The binder covers a helical face of a bacterial UVR domain-containing protein. Small alanines and an exposed leucine give this face a greasy strip, and lysines, glutamates and aspartates crowd its edges. UVR domains are best known from the bacterial DNA-repair proteins UvrB and UvrC.

Target, UVR domain-containing protein: MKSAYELAMERLAKGQPVVTLTDEQKKQLAEVDSTFKARIAEKELFLKGEIQKARSTGKFEEAESLEKQLASEIKRLQEDCETKKEKLRASFGK

Starting binder, a minibinder: SSLFERRQAKKEEKAKKEFKGLLKQAKKDITASLMKESGGDDSPANIARINAKVAENLAGLEEKQEEIMTAQRREAYAAAAQ

This is the structural model for those sequences.
Amino acid sequence: MKSAYELAMERLAKGQPVVTLTDEQKKQLAEVDSTFKARIAEKELFLKGEIQKARSTGKFEEAESLEKQLASEIKRLQEDCETKKEKLRASFGK
Amino acid sequence: SSLFERRQAKKEEKAKKEFKGLLKQAKKDITASLMKESGGDDSPANIARINAKVAENLAGLEEKQEEIMTAQRREAYAAAAQ
């Protein structure tokens, strides 16, 4: 099993950087994160309006379906955010 | 009618309060994310940067709310006329 010292020396021997993110790279990742949080807020605004409309007209099964849809779309947006950040991190190594 | 208009105004006021809560939570979440990424940098320059980015990311959300409120108002008045 390789020690942390051996792993660091392997990376140096291969010419690979011991990677820490620059301040600019950290800002780029935070920008992606902030953009998706804003998209989540926009989705919440729309779907919570639709849920309230369904409840006010007695369509309770539709309201429940919309609540499940909102939770699912938030989860998808969170996963998309992590995927985009992973791709962005990969680009930093070039 | 005065009664219909009062009911509509109450619905609109409730929607505005709910929007203010949603906006406050989104600002809080985005601010926390940006502060975490900066390593907790609470310098005035970084706080100003974060506030500008929050405003940028949430630009248009208030306009979207107004569009939704206008559409809902039109629907309510159209339904009352039938």

Every structure and every verdict on binding here is computed from predicted models; none is measured.

In the starting model, two binder helices lie on the target. From the first, Phe19 and Leu22 pack around target Leu45, Leu34 and Glu37 rest on target Ala30, and Ser33 hydrogen bonds to target Asp33. From the second, Leu58 covers target Ala38, while Leu61, Lys64, Gln65 and Ile68 line the stretch from target Ala41 to Leu45. Salt bridges join binder Lys53 to target Glu31, Lys64 to target Glu42, and Glu75 to target Lys53.

## Candidate 1: Leu58 to Tyr

Leu58 sits mid-helix in the second helix, its side chain packed on target Ala38. Next to the working design, the Leu58 to Tyr variant is predicted to bind the target worse, so Leu58 stays. The model gives no trustworthy placement for Tyr58. A likely reason is size: a bulky ring replaces a compact side chain beside a small alanine.

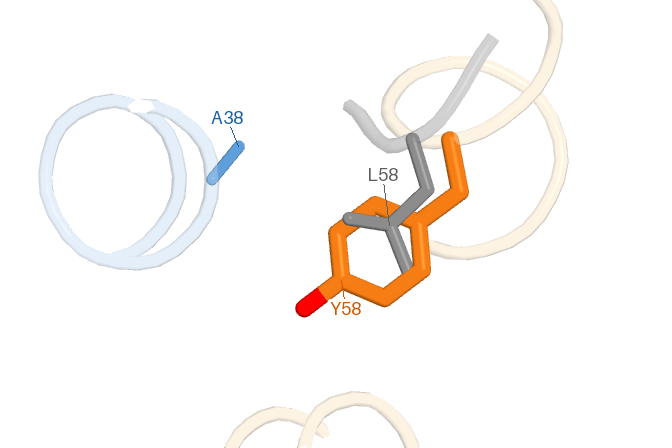
Leu58 to Tyr near target Ala38, with the old side chain gray, the new one orange and the target blue; the variant is laid onto the earlier design's pose. Here and below, any dashes link polar atoms that lie close in one sampled model; the text counts only contacts that most of the models share.

## Candidate 2: Leu61 to Lys

One turn further along, Leu61 packs on target Ala41 and Glu42. With Lys61 in place, the binder is predicted to underperform the working design, which is kept. The new contacts can't be read with confidence. Lysine could in principle suit Glu42, but the mutation also puts a charge where a greasy side chain had covered Ala41, and that probably costs more.

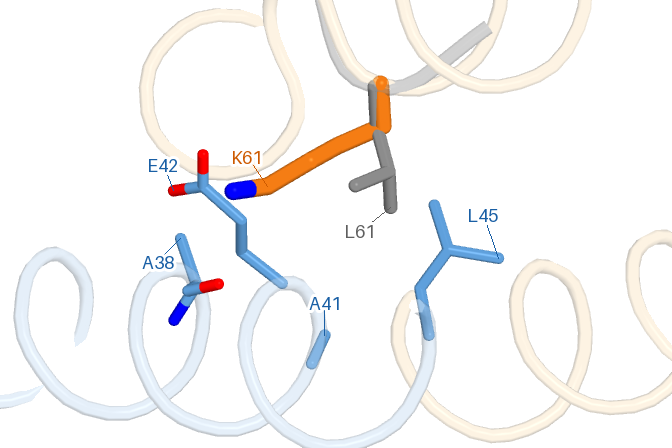
Leu61 to Lys, laid onto the earlier design's pose, with target Ala38, Ala41, Glu42 and Leu45.

## Candidate 3: Ile68 to Lys

Ile68, further down the second helix, packs on target Leu45. Introducing Lys68 into the binder is predicted to decrease its affinity for the target, and Ile68 remains. No reliable pose emerges for the lysine. The simplest inference is a polarity mismatch, since a charged side chain is a poor partner for leucine.

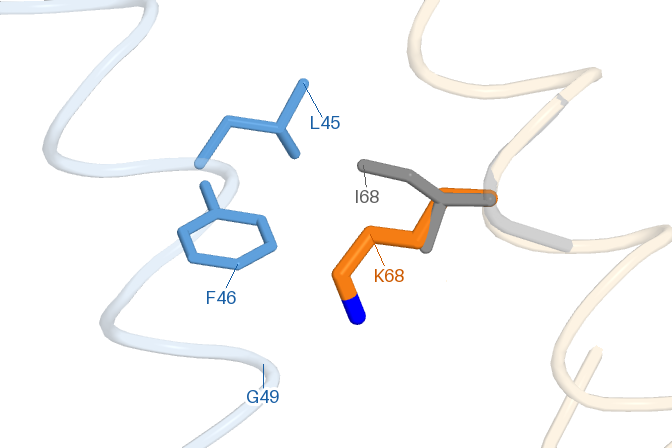
Ile68 to Lys, laid onto the earlier design's pose, with target Leu45, Phe46 and Gly49.

## Candidate 4: Leu34 to Phe

Leu34 is on the first helix, resting on target Ala30. Next to the working design, the Leu34 to Phe variant is predicted to bind the target far better, and it becomes the new working design. Phe34 still covers Ala30 and now also reaches target Glu31 and Ser34. Nearby, Ser33 gains a hydrogen bond to target Lys37 and Glu37 packs on target Lys26, though binder Lys53 loses its packing on Glu31. The larger, flat aromatic ring probably helps by covering more of the surface.

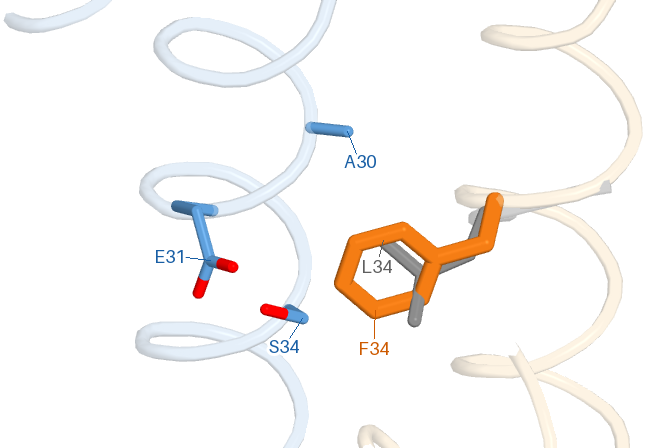
Leu34 to Phe with target Ala30, Glu31 and Ser34.

## Candidate 5: Asn57 to Pro with Ile68 to Thr

Asn57, on the second helix, hydrogen bonds to target Ser34 and packs against it; Ile68 still covers target Leu45. With both mutations in place, the binder is predicted to fall far short of the working design, which is unchanged. Neither new residue has a dependable position. Proline disrupts helices and cannot replace asparagine's side-chain hydrogen bonding, while threonine is smaller and more polar than isoleucine. The pair doesn't show which change matters more.

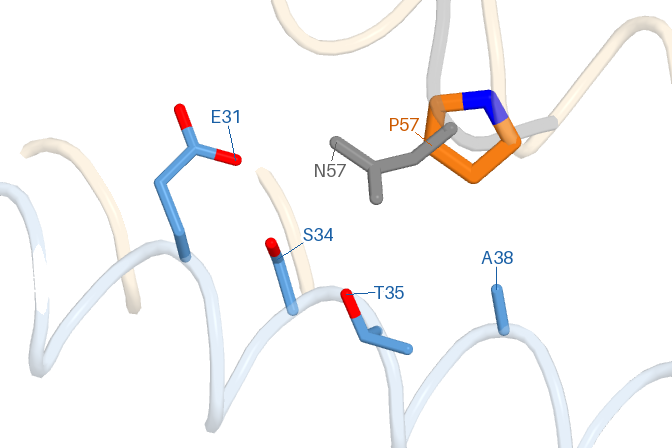
Asn57 to Pro, laid onto the earlier design's pose, with target Glu31, Ser34, Thr35 and Ala38.

## Candidate 6: Ser33 to Val with Leu58 to Ile

Ser33 neighbors residue 34 on the first helix, where it hydrogen bonds to target Asp33 and Lys37. Leu58 packs on target Ala38. Introducing the two mutations into the binder is predicted to increase its affinity for the target, and both are carried forward. Val33 packs on target Ala30, Asp33 and Lys37, whereas Ile58 keeps no steady target contact. Binder Ile30 also loses its packing on Ser34 and Lys37, and Leu61 its contact with Leu45. Valine's greasy surface may compensate for the lost hydrogen bonds, but the contacts don't fully explain the gain, and the mutations aren't separated.

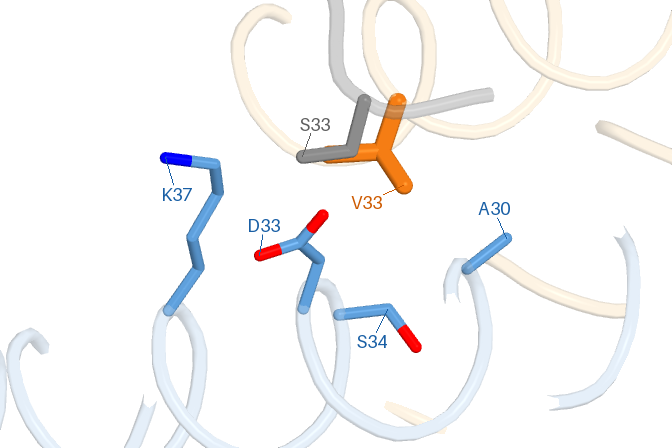
Ser33 to Val with target Ala30, Asp33, Ser34 and Lys37.

## Candidate 7: Val33 to Glu with Asn57 to Gln

Val33 now packs on target Ala30, Asp33 and Lys37, and Asn57 keeps its hydrogen bond to target Ser34. Next to the working design, the double variant is predicted to bind the target far worse, and it is dropped. The modelled binder moves to a different place: Glu33 packs on target Ser3 and Ala4 and its side chain hydrogen bonds to the backbone of Ala4, while Gln57 touches target Tyr5. At the original site, a negative charge at position 33 would sit close to target Asp33, a plausible source of repulsion, but Gln57 may contribute too.

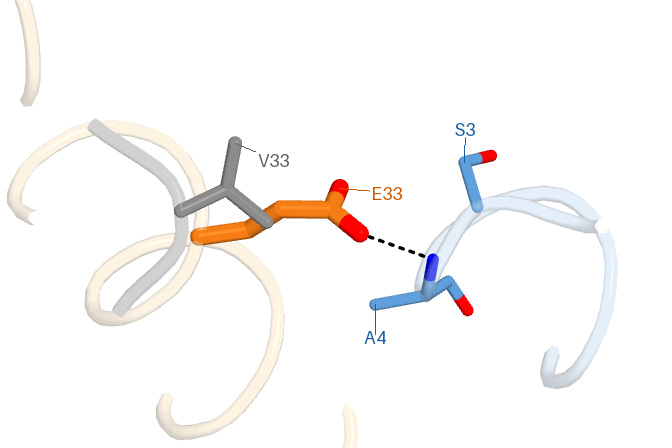
Val33 to Glu with target Ser3 and Ala4; the earlier binder is laid onto the new pose.

## Candidate 8: Phe34 to Trp

Phe34 covers target Ala30, Glu31 and Ser34. With Trp34 in place, the binder is predicted to outbind the working design and takes over that role. Trp34 keeps all those contacts and adds target Lys27. Elsewhere, binder Glu75 again forms a salt bridge with target Lys53. The inference from Phe34 extends naturally: a still larger aromatic surface covers still more of this patch.

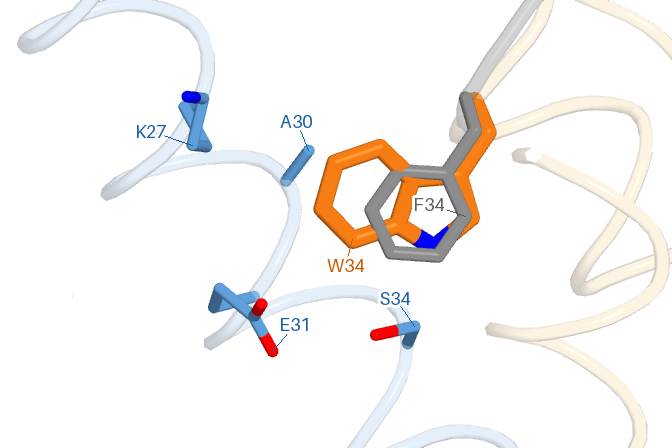
Phe34 to Trp with target Lys27, Ala30, Glu31 and Ser34.

## Candidate 9: Asn57 to Asp

Asn57 hydrogen bonds to target Ser34 and packs on it. Introducing Asp57 into the binder is predicted to decrease its affinity for the target by a large margin, so Asn57 stays. The model doesn't place Asp57 convincingly. Because the two side chains are nearly the same size, the likely problem is the swap of a neutral amide for a negative charge.

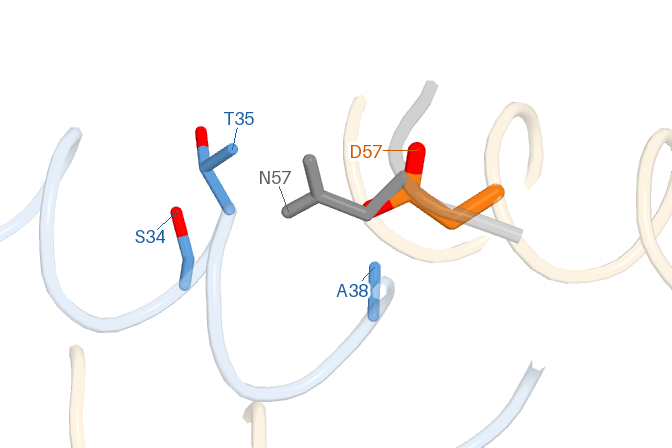
Asn57 to Asp, laid onto the earlier design's pose, with target Ser34, Thr35 and Ala38.

## Candidate 10: Leu22 to Glu with Lys64 to Phe

Leu22, on the first helix, packs on target Ala41, Glu44 and Leu45; Lys64, on the second, also packs on Leu45. Next to the working design, this double variant is predicted to bind the target far worse and is set aside. Neither replacement can be positioned with confidence. Glu22 would bring a negative charge toward target Glu44 and give up greasy packing, though the effect of Phe64 can't be separated from it.

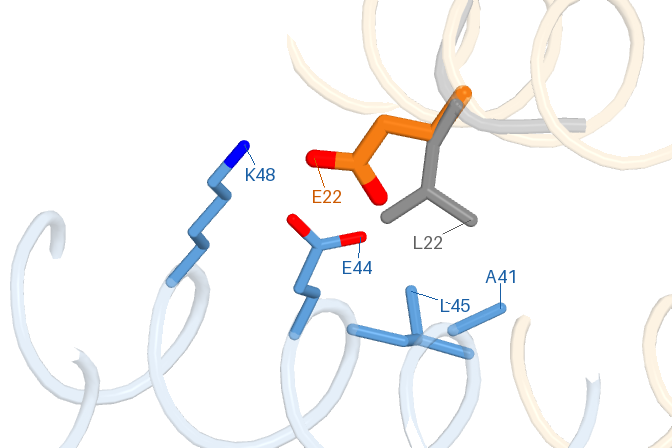
Leu22 to Glu, laid onto the earlier design's pose, with target Ala41, Glu44, Leu45 and Lys48.

## Candidate 11: Leu22 to Glu with Leu61 to Asn

Leu22 packs as before, and Leu61 covers target Ala41 and Glu42. With both mutations in place, the binder is predicted to underperform the working design badly, and both leucines are retained. Again there is no settled interface to describe. Two greasy side chains give way to polar ones around Ala41, which probably weakens the packing, but the share owed to each is unknown.

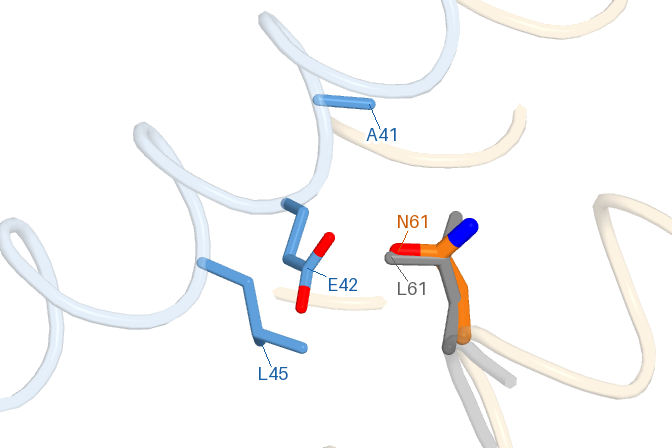
Leu61 to Asn, laid onto the earlier design's pose, with target Ala41, Glu42 and Leu45.

## Candidate 12: Lys14 to Arg with Lys53 to Thr

Lys14, early in the first helix, only brushes target Gln52. Lys53, on the second, forms a salt bridge with target Glu31. Introducing the pair into the binder is predicted to decrease its affinity for the target greatly; the working design stands. Arg14 touches Gln52 as lightly as before, but Thr53 has no steady target contact. Leu22 trades Ala41 for target Lys48, and Asn57 and Lys64 lose their packing on Ser34 and Leu45. Loss of the positive charge facing Glu31 is the likelier cause, though the pair leaves this unproven.

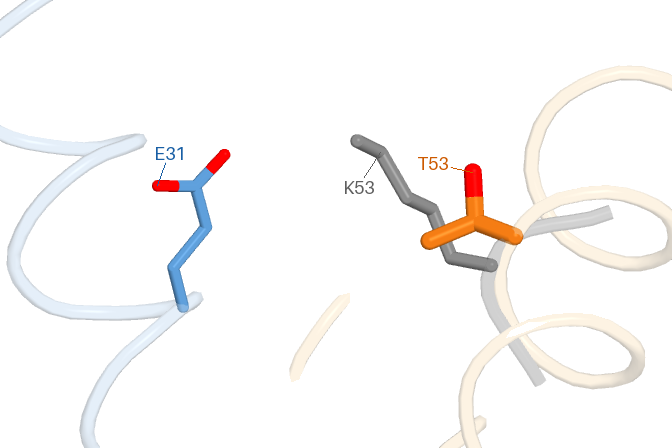
Lys53 to Thr with target Glu31.

## Candidate 13: Val33 to His with Asn57 to Leu

Val33 packs on target Ala30, Asp33 and Lys37; Asn57 hydrogen bonds to target Ser34. Next to the working design, the double variant is predicted to bind the target far worse, and neither mutation is kept. The new side chains have no reliable placement. Leucine cannot form asparagine's side-chain hydrogen bond, and histidine is more polar than valine, so either change could contribute.

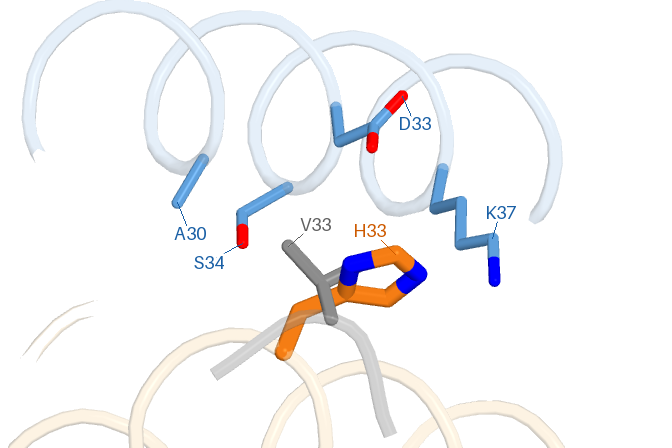
Val33 to His with target Ala30, Asp33, Ser34 and Lys37.

## Candidate 14: Glu37 to Gln with Lys53 to Glu

Glu37, on the first helix, packs on target Lys26 and Ala30, and binder Lys53 pairs with target Glu31. With both mutations in place, the binder is predicted to fall far behind the working design, which is retained. No confident contacts remain to report. Glu53 would set like charges against each other at Glu31, and Gln37 removes a negative charge near Lys26; the two effects are not isolated.

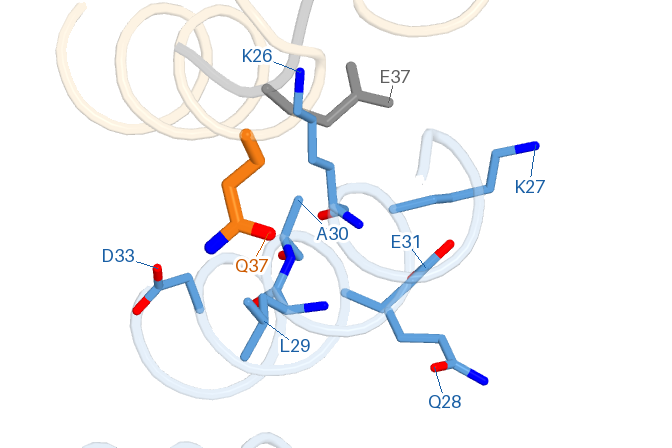
Glu37 to Gln, laid onto the earlier design's pose, with target Lys26, Lys27, Gln28, Leu29, Ala30, Glu31 and Asp33.

## Candidate 15: Glu75 to Asp

Glu75, near the end of the second helix, forms a salt bridge with target Lys53. Introducing Asp75 into the binder is predicted to leave its affinity for the target about unchanged, and the working design keeps Glu75. Asp75 makes the same salt bridge, although Lys64 loses its packing on Leu45. Retaining the negative charge probably explains the similar result.

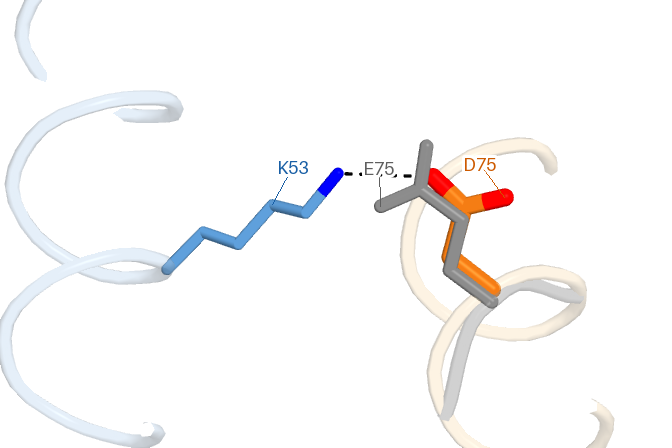
Glu75 to Asp with target Lys53; the earlier binder is laid onto the new pose.

## Candidate 16: Gln65 to Asn

Gln65 packs on target Leu45 from the second helix. Next to the working design, the Gln65 to Asn variant is predicted to bind the target far worse, so Gln65 stays. Asn65 has no steady target contact, and the modelled pose shifts: Asn57 no longer packs on Ser34, and Glu75 loses its salt bridge with target Lys53. Asparagine carries the same amide on a shorter side chain, so lost reach is a reasonable inference.

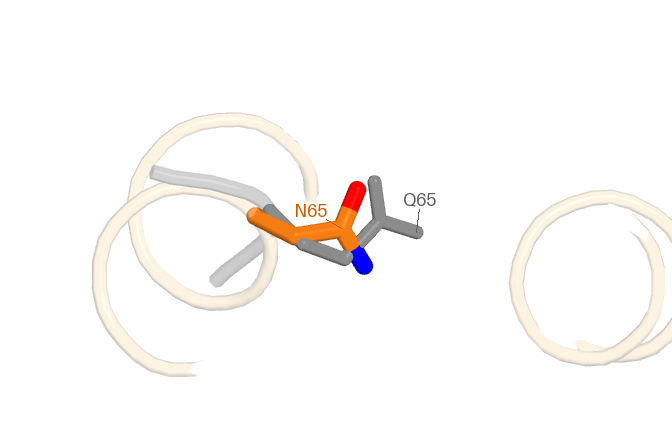
Gln65 to Asn, with the earlier binder laid onto the new pose; no target residue is close enough to be drawn.

## The final design

The best design is the one carrying Val33, Trp34 and Ile58, predicted to bind far better than the start.

Final binder: SSLFERRQAKKEEKAKKEFKGLLKQAKKDITAVWMKESGGDDSPANIARINAKVAENIAGLEEKQEEIMTAQRREAYAAAAQ

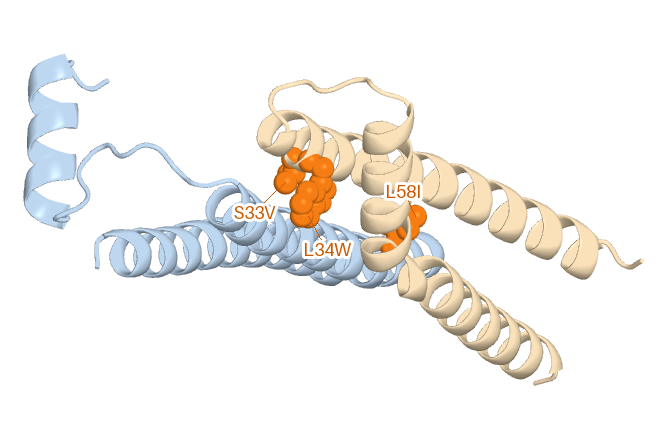
The whole final complex, target pale blue and binder pale orange, with side chains that differ from the start as orange spheres.

## What this target wants from a binder

The predictions favor a large aromatic side chain at position 34, over target Ala30 and its neighbors. This is the clearest lesson, because leucine, phenylalanine and tryptophan improve in that order, each step tried alone. Beside it, valine at 33 sits in the best design, but its benefit is entangled with Ile58.

Around target Ala41 and Leu45, the predictions favor greasy side chains at 22, 61 and 68. Lysine alone does worse at 61 and 68; the case for Leu22 rests only on paired mutations. Position 65 favors glutamine over the shorter asparagine. At 58, tyrosine is disfavored, while isoleucine is tolerated alongside Val33.

Asn57, facing target Ser34, is best left alone: aspartate by itself is strongly disfavored, and proline, glutamine and leucine all appear in poor pairs. Charge should complement the target, with a positive residue at 53 facing Glu31, tentatively, and a negative one at 75 facing target Lys53, where glutamate and aspartate serve about equally. What to avoid is charge in the greasy strip and, probably, acidic side chains close to the target's own acids.